# Design review: a minibinder for a Megamonas MerR family regulator

Target, a MerR family DNA-binding transcriptional regulator from Megamonas (possibly one domain of it): MDKQYSIREVSAKFNLPASTLRYYEEVGILTDIPRNSSGKRIYLEKHINRVMYSHHFRYRLEVEASCSIQLLL

Starting binder, 79 residues: DDEERLDIGIHFFKHAVKKKNPTRARHILLILKDLFRKIPPSSKEGKKAYKTLRKIAKKAKNKPSLIDIYEAIAKFLAD

Predicted starting complex, target first:
Amino acid sequence: MDKQYSIREVSAKFNLPASTLRYYEEVGILTDIPRNSSGKRIYLEKHINRVMYSHHFRYRLEVEASCSIQLLL
Amino acid sequence: DDEERLDIGIHFFKHAVKKKNPTRARHILLILKDLFRKIPPSSKEGKKAYKTLRKIAKKAKNKPSLIDIYEAIAKFLAD
Repeated sequence: MDKQYSIREVSAKFNLPASTLRYYEEVGILTDIPRNSSGKRIYLEKHINRVMYSHHFRYRLEVEASCSIQLLL
Repeated sequence: DDEERLDIGIHFFKHAVKKKNPTRARHILLILKDLFRKIPPSSKEGKKAYKTLRKIAKKAKNKPSLIDIYEAIAKFLAD
């Protein structure tokens, strides 16, 4: 059964600003996000999984940038 | 799920191309290379990713502002 999350709940779950979640929509990582009758985003478990993988990818990208800097030493 | 990571990486790569950021694009390609050790390029997911990269490279080849990104993709595909 899929639990539903508000943008604030997802933001709190990952300690990410709502602007980062909107950025993931812009990039195309988060698609097909339902809206309730008030127009508020309803995140499903599949969206939570994509946020999780995106958060880990961004972390890996920061590590790669650090390794590139260390190659100059 | 390695398939999910690959798809996400491709989306971040497309964004780096849009922003004309070759340094970021190269770092993303390094992560994708590591994922391909787990997902063979001959797999369905690997073929889709390579097709997307070839398509981006074809468009980048004719744009002087994207020549560094084109060269990064070409080097990656030669692997």

The site was mostly helical. Target Tyr53, Phe57 and Leu61 formed a hydrophobic strip bordered by charged Arg50, Arg60 and Glu64, with Tyr23, Tyr24, Val27, Gly28 and Ile29 making an adjoining patch.

The starting binder met this surface with two helices. Helix 1 placed Ile8 and Phe12 against target Ile29, Ser54 and Phe57, while helix 2 laid Ile28 and Ile31 over target Phe57 and Leu61. Binder Glu4 and Asp7 formed salt bridges with target Arg50, as did binder Asp34 with target Arg60.

Each step applied substitutions to the current lead, the best binder up to that point. All the structures, gains, losses and neutral results described here were computed rather than measured.

## 1. I28K and L30R

Frankly, the I28K/L30R mutant looked like a large step backward in predicted binding, and the starting design remained the lead. On binder helix 2, Ile28 had rested against target Phe57 and Leu61, whereas Leu30 had only grazed target Glu64. The variant could not be placed reliably on the target. Burying a charged lysine against hydrophobic side chains was a plausible cause, although L30R may have contributed.

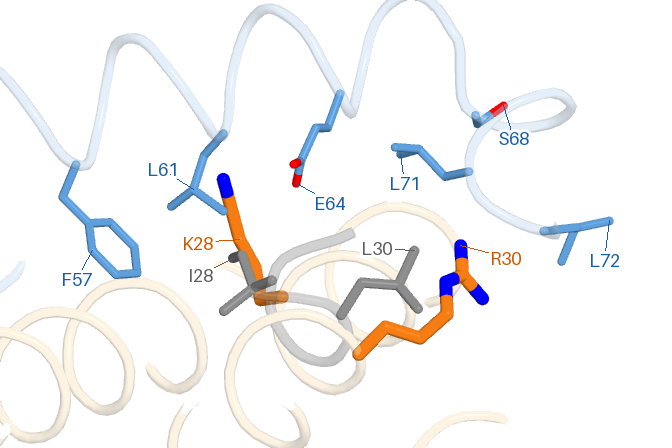
I28K and L30R near target Phe57, Leu61 and Glu64, with old side chains in gray, new ones in orange and target residues in blue. The close-ups each come from a single predicted structure, whose polar contacts are dashed; the discussion ignores those that don't recur across predictions.

## 2. D1M, R5I and D34E

Taken as a whole, the D1M/R5I/D34E variant was predicted to bind about as tightly as the current lead, and it was not kept. Binder Met1 preserved the backbone hydrogen bond to target Tyr53, and binder Glu34 preserved the salt bridge to target Arg60. Binder Ile5 added contact with target Phe57, and binder His27 reached target Leu61, but position 1 no longer packed against target Tyr53. These small changes may have offset one another.

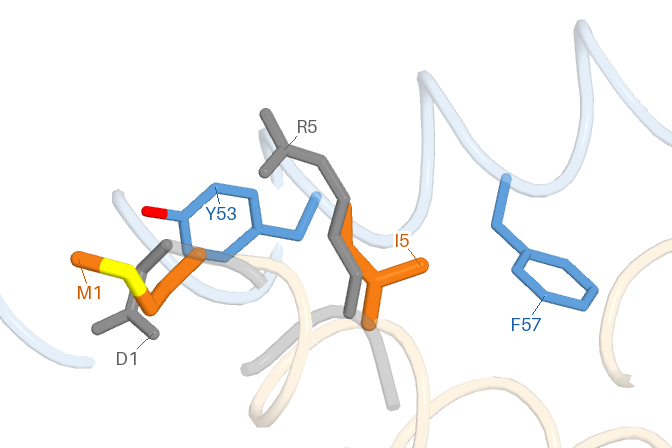
R5I and D1M beside target Tyr53 and Phe57.

## 3. G9A and F12W

The verdict on G9A with F12W was that predicted binding worsened, so the lead stood. Binder Phe12 had nestled among target Tyr24, Ile29, Ser54, Phe57 and Arg58, with binder Gly9 just brushing target Phe57. Both replacements added bulk to helix 1 and may have crowded this hollow, but no dependable model of the complex emerged to confirm it.

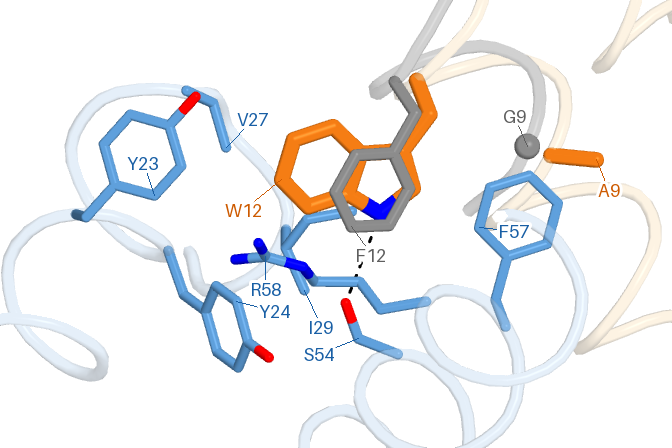
F12W and G9A among target Tyr24, Ile29, Ser54, Phe57 and Arg58.

## 4. E4Q and I28K

The computed effect of E4Q with I28K was strongly unfavorable for binding, and both were dropped. Glutamine removed the charge that binder Glu4 had paired with target Arg50, while lysine again replaced the isoleucine facing target Phe57 and Leu61. The binding arrangement was uncertain. Sharing I28K with step 1 made the lysine the main suspect, though it was never tested alone.

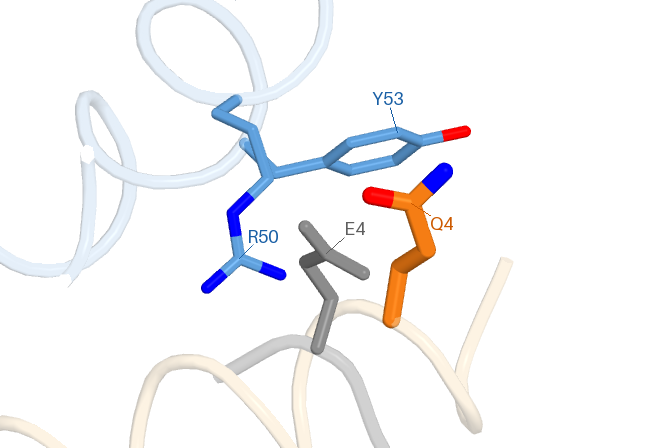
E4Q next to target Arg50 and Tyr53.

## 5. E4V, H11K and H15G

Against the target, the E4V/H11K/H15G variant was predicted to perform better than the current lead, and it took over. Binder Val4 gave up the salt bridge to target Arg50 but stayed against target Tyr53. Binder Lys11 kept the contacts with target Gly28 and Ile29, despite lying near the like-charged target Arg50.

Binder Gly15 lost histidine's hydrogen bond to target Tyr23 and most of its contact with Tyr23 and Val27. Farther along helix 1, however, Lys18 gained a salt bridge with target Glu26, and binder Lys19 settled against target Tyr23. Removing the histidine may have let this end of the helix approach more closely, but no substitution could be credited individually.

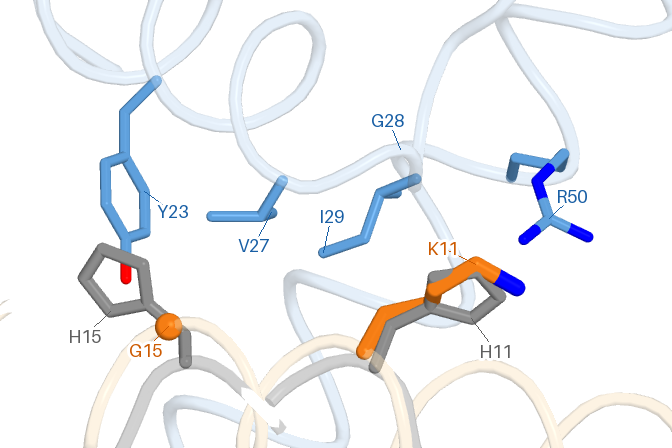
H11K and H15G with target Tyr23, Val27, Gly28, Ile29 and Arg50.

## 6. D1V and V4S

In the predictions, the D1V/V4S variant performed far worse than the current lead and was discarded. Both new side chains still touched target Tyr53, but the backbone hydrogen bond from binder position 1 disappeared. That loss, or the weaker cover that small, polar serine gives an aromatic ring, could explain the decline. Binder Lys11 was no longer close to target Arg50, which evidently did not compensate.

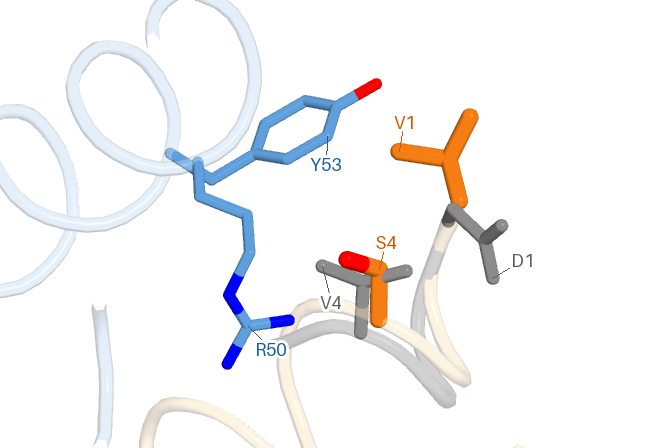
V4S and D1V near target Arg50 and Tyr53.

## 7. K11F and I31V

The K11F/I31V mutant looked like a major setback for modelled binding, leaving the lead unchanged. Binder Phe11 added contact with target Val27, and the shorter binder Val31 still met target Phe57, Arg60 and Leu61. The visible losses lay elsewhere: binder Phe12, Lys18 and Lys19 parted from target Tyr24, Glu26 and Tyr23, respectively. The bulky ring may have displaced helix 1, or valine may have loosened the fit of helix 2.

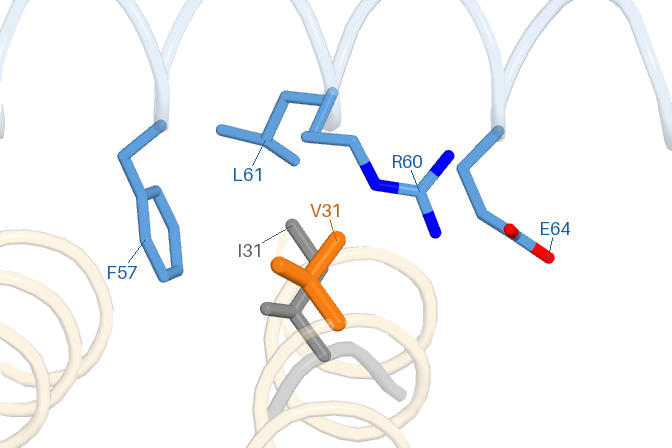
I31V against target Phe57, Arg60, Leu61 and Glu64.

## 8. I8L and L30M

Taken together, I8L and L30M were predicted to make binding much weaker, and neither was retained. Binder Ile8 had fitted against target Ile29, Ser54 and Phe57, while binder Leu30 scarcely reached target Glu64. The variant gave no trustworthy bound structure. Leucine is about as hydrophobic as isoleucine but branches differently, so shape at position 8 may have mattered, with L30M an unresolved factor.

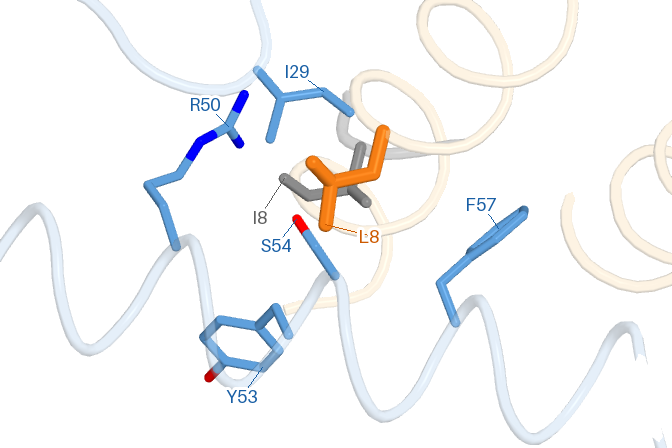
I8L among target Ile29, Arg50, Tyr53, Ser54 and Phe57.

## 9. K11P, A16E and K19R

For K11P, A16E and K19R, the computed verdict was sharply worsened binding, and the lead held. Binder Lys11 had lain against target Gly28 and Ile29; binder Lys19 and, marginally, Ala16 had met target Tyr23. The new contacts could not be determined with confidence. Proline lacks the backbone amide hydrogen that a helix needs, making disruption of helix 1 a reasonable but unproven explanation.

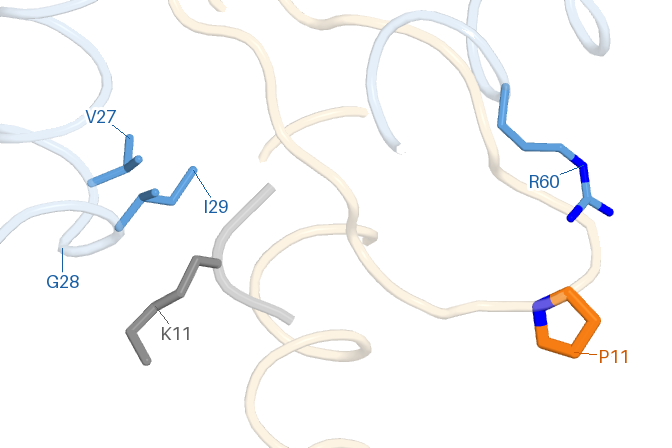
K11P, laid onto the earlier design's pose, with target Val27, Gly28, Ile29 and Arg60.

## 10. K11T, F12L and D34Q

The predicted effect of K11T, F12L and D34Q was highly unfavorable for binding, so the set was rejected. It shortened the binder side chain beside target Gly28 and Ile29, removed the aromatic ring beside target Tyr24 and Phe57, and neutralized the partner of target Arg60. With no reliable placement of the variant, the cause remained open.

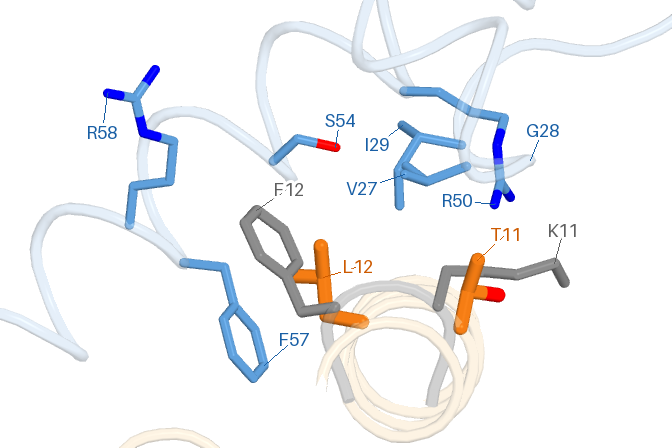
F12L and K11T near target Gly28, Ile29, Ser54 and Phe57.

## 11. D1A and F12V

Against the target, the D1A/F12V variant was expected to perform far worse than the current lead and was set aside. Binder Phe12 had spanned target Tyr24, Ile29, Ser54 and Phe57, but valine reached only Phe57, probably leaving the hollow underfilled. Binder Ala1 also lost the backbone hydrogen bond to target Tyr53, so either substitution could have been costly.

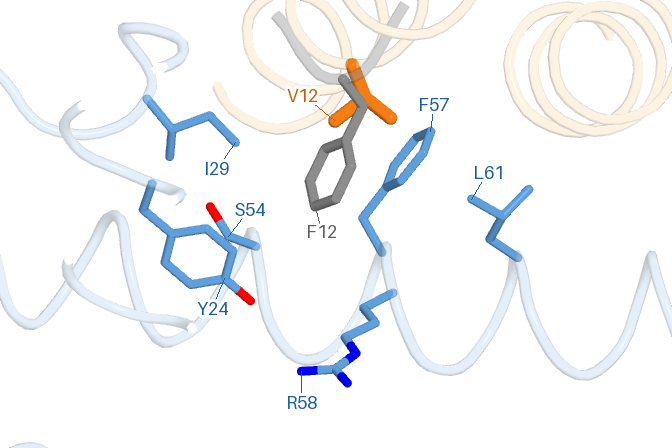
F12V with target Tyr24, Ile29, Ser54 and Phe57.

## 12. G15I, R24L and I28W

The G15I/R24L/I28W variant performed worse than the current lead in the calculations and was not adopted. Binder Ile15 met target Val27, binder Leu24 traded target Leu61 for Leu72, and binder Trp28 stayed on target Phe57 and Leu61.

The surrounding contacts rearranged. Target Phe57 gained binder Arg5 and Leu35 as neighbors but lost binder Phe12. The salt bridge from binder Lys18 broke, and binder Lys19 left target Tyr23 to hydrogen-bond with the backbone of target Leu73. Extra bulk at binder position 15 or 28 may have forced a poorer overall fit.

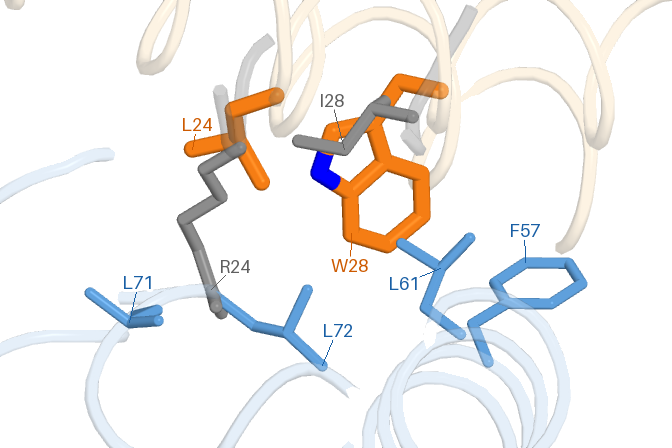
I28W and R24L beside target Phe57, Leu61, Leu71 and Leu72.

## 13. V4F and I28V

The V4F/I28V mutant looked like a long step backward in predicted affinity, and the lead stayed. No credible bound arrangement was found. Phenylalanine may have been too large beside target Tyr53, or valine too short to replace binder Ile28 against target Phe57 and Leu61.

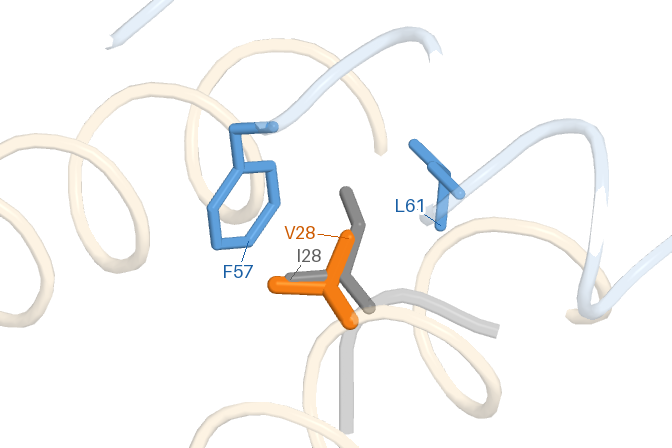
I28V facing target Phe57 and Leu61.

## 14. V4S and F12I

As a pair, V4S and F12I were predicted to give much looser binding than the current lead, and both were dropped. Binder Ser4 still touched target Tyr53, but binder Ile12, like valine in step 11, kept only target Phe57. Binder Ile8, Lys18 and Lys19 also lost target Phe57, Glu26 and Tyr23, respectively. A branched aliphatic side chain seemed a poor stand-in for the flat ring, although V4S had also featured in the decline at step 6.

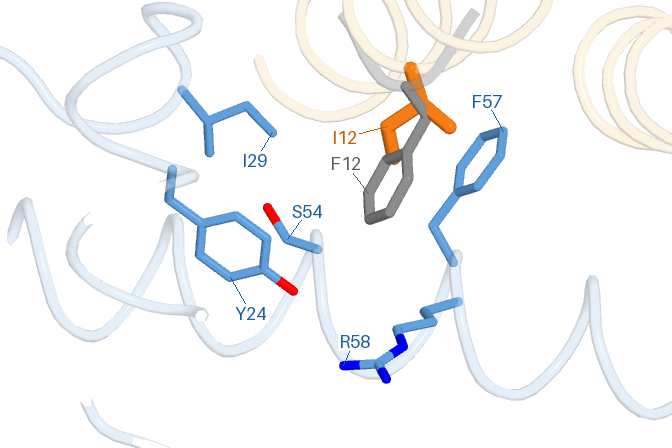
F12I among target Tyr24, Ile29, Ser54, Phe57 and Arg58.

## 15. R24L and L30V

The verdict on R24L with L30V was improved predicted binding, and this variant became the lead. Binder Leu24 kept contact with target Leu61 and added Leu72, plausibly extending the hydrophobic interface along helix 2. Binder Val30 sat against target Glu64, which leucine had only skimmed. The two effects were not separated, but the result suggested that R24L had not been the main problem in step 12.

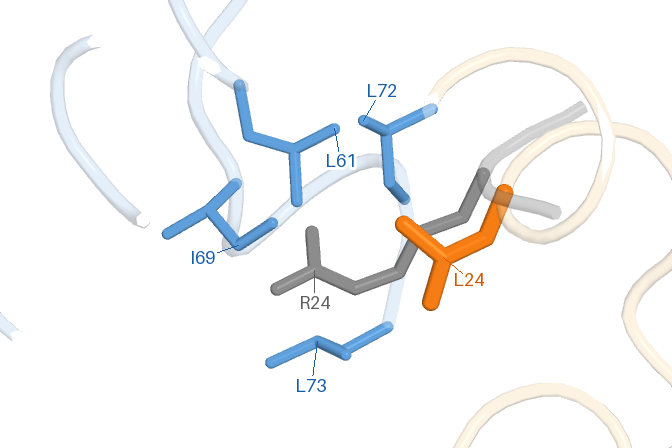
R24L near target Leu61, Ile69, Leu72 and Leu73.

## 16. R5M and L35D

The modelled effect of R5M with L35D was favorable for binding, and both were carried forward. Binder Arg5 had touched only target Tyr53, whereas flexible, nonpolar methionine lay across the rings of target Tyr53, His56 and Phe57. Binder Asp35, replacing a leucine with no consistent target contact, took over the salt bridge to target Arg60 from binder Asp34.

Target Glu64 gained a hydrogen bond from binder His27 and contact with binder Ile31. Together these changes apparently outweighed binder Ile8 losing target Ile29 and binder Lys38 approaching the like-charged target Arg60.

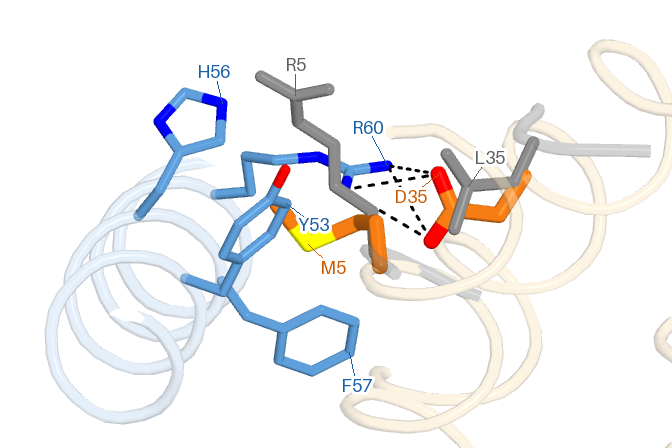
R5M and L35D with target Tyr53, His56, Phe57 and Arg60.

## The resulting design

The best design came from step 16 and carried E4V, R5M, H11K, H15G, R24L, L30V and L35D. It was predicted to bind far better than the start, with a confidently modelled interface.

Final binder: DDEVMLDIGIKFFKGAVKKKNPTLARHILVILKDDFRKIPPSSKEGKKAYKTLRKIAKKAKNKPSLIDIYEAIAKFLAD

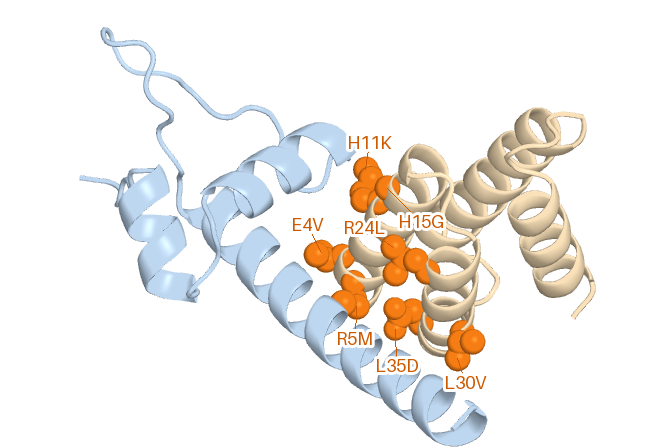
The final complex, with the target in pale blue, the binder in pale orange and side chains that differ from the start as orange spheres.

## What this target wants from a binder

The predictions favored a closely fitted hydrophobic core of binder Ile8, Phe12, Ile28 and Ile31 over target Ile29, Phe57 and Leu61. Every variant that altered this core fared worse, even with conservative replacements, although each also carried other substitutions. The best-supported choices were phenylalanine at position 12 and isoleucine at the others.

Predicted gains came around that core. They accompanied nonpolar binder Val4 and Met5 near target Tyr53, binder Leu24 near target Leu61, and binder Val30 beside target Glu64. Binder Lys11 and a minimal side chain at position 15 came with better engagement of binder Lys18 and Lys19. The favored design also paired binder Asp7, Lys18 and Asp35 with target Arg50, Glu26 and Arg60, and kept hydrogen bonds from the backbone of binder Asp1 to target Tyr53 and from binder His27 to target Glu64.

Within the binder, the predictions argued against charge at position 28, resized or reshaped core side chains, serine at position 4 and proline inside helix 1. Large hydrophobic residues at positions 11 and 15 also warranted caution, since their local contacts came alongside losses elsewhere on the helix.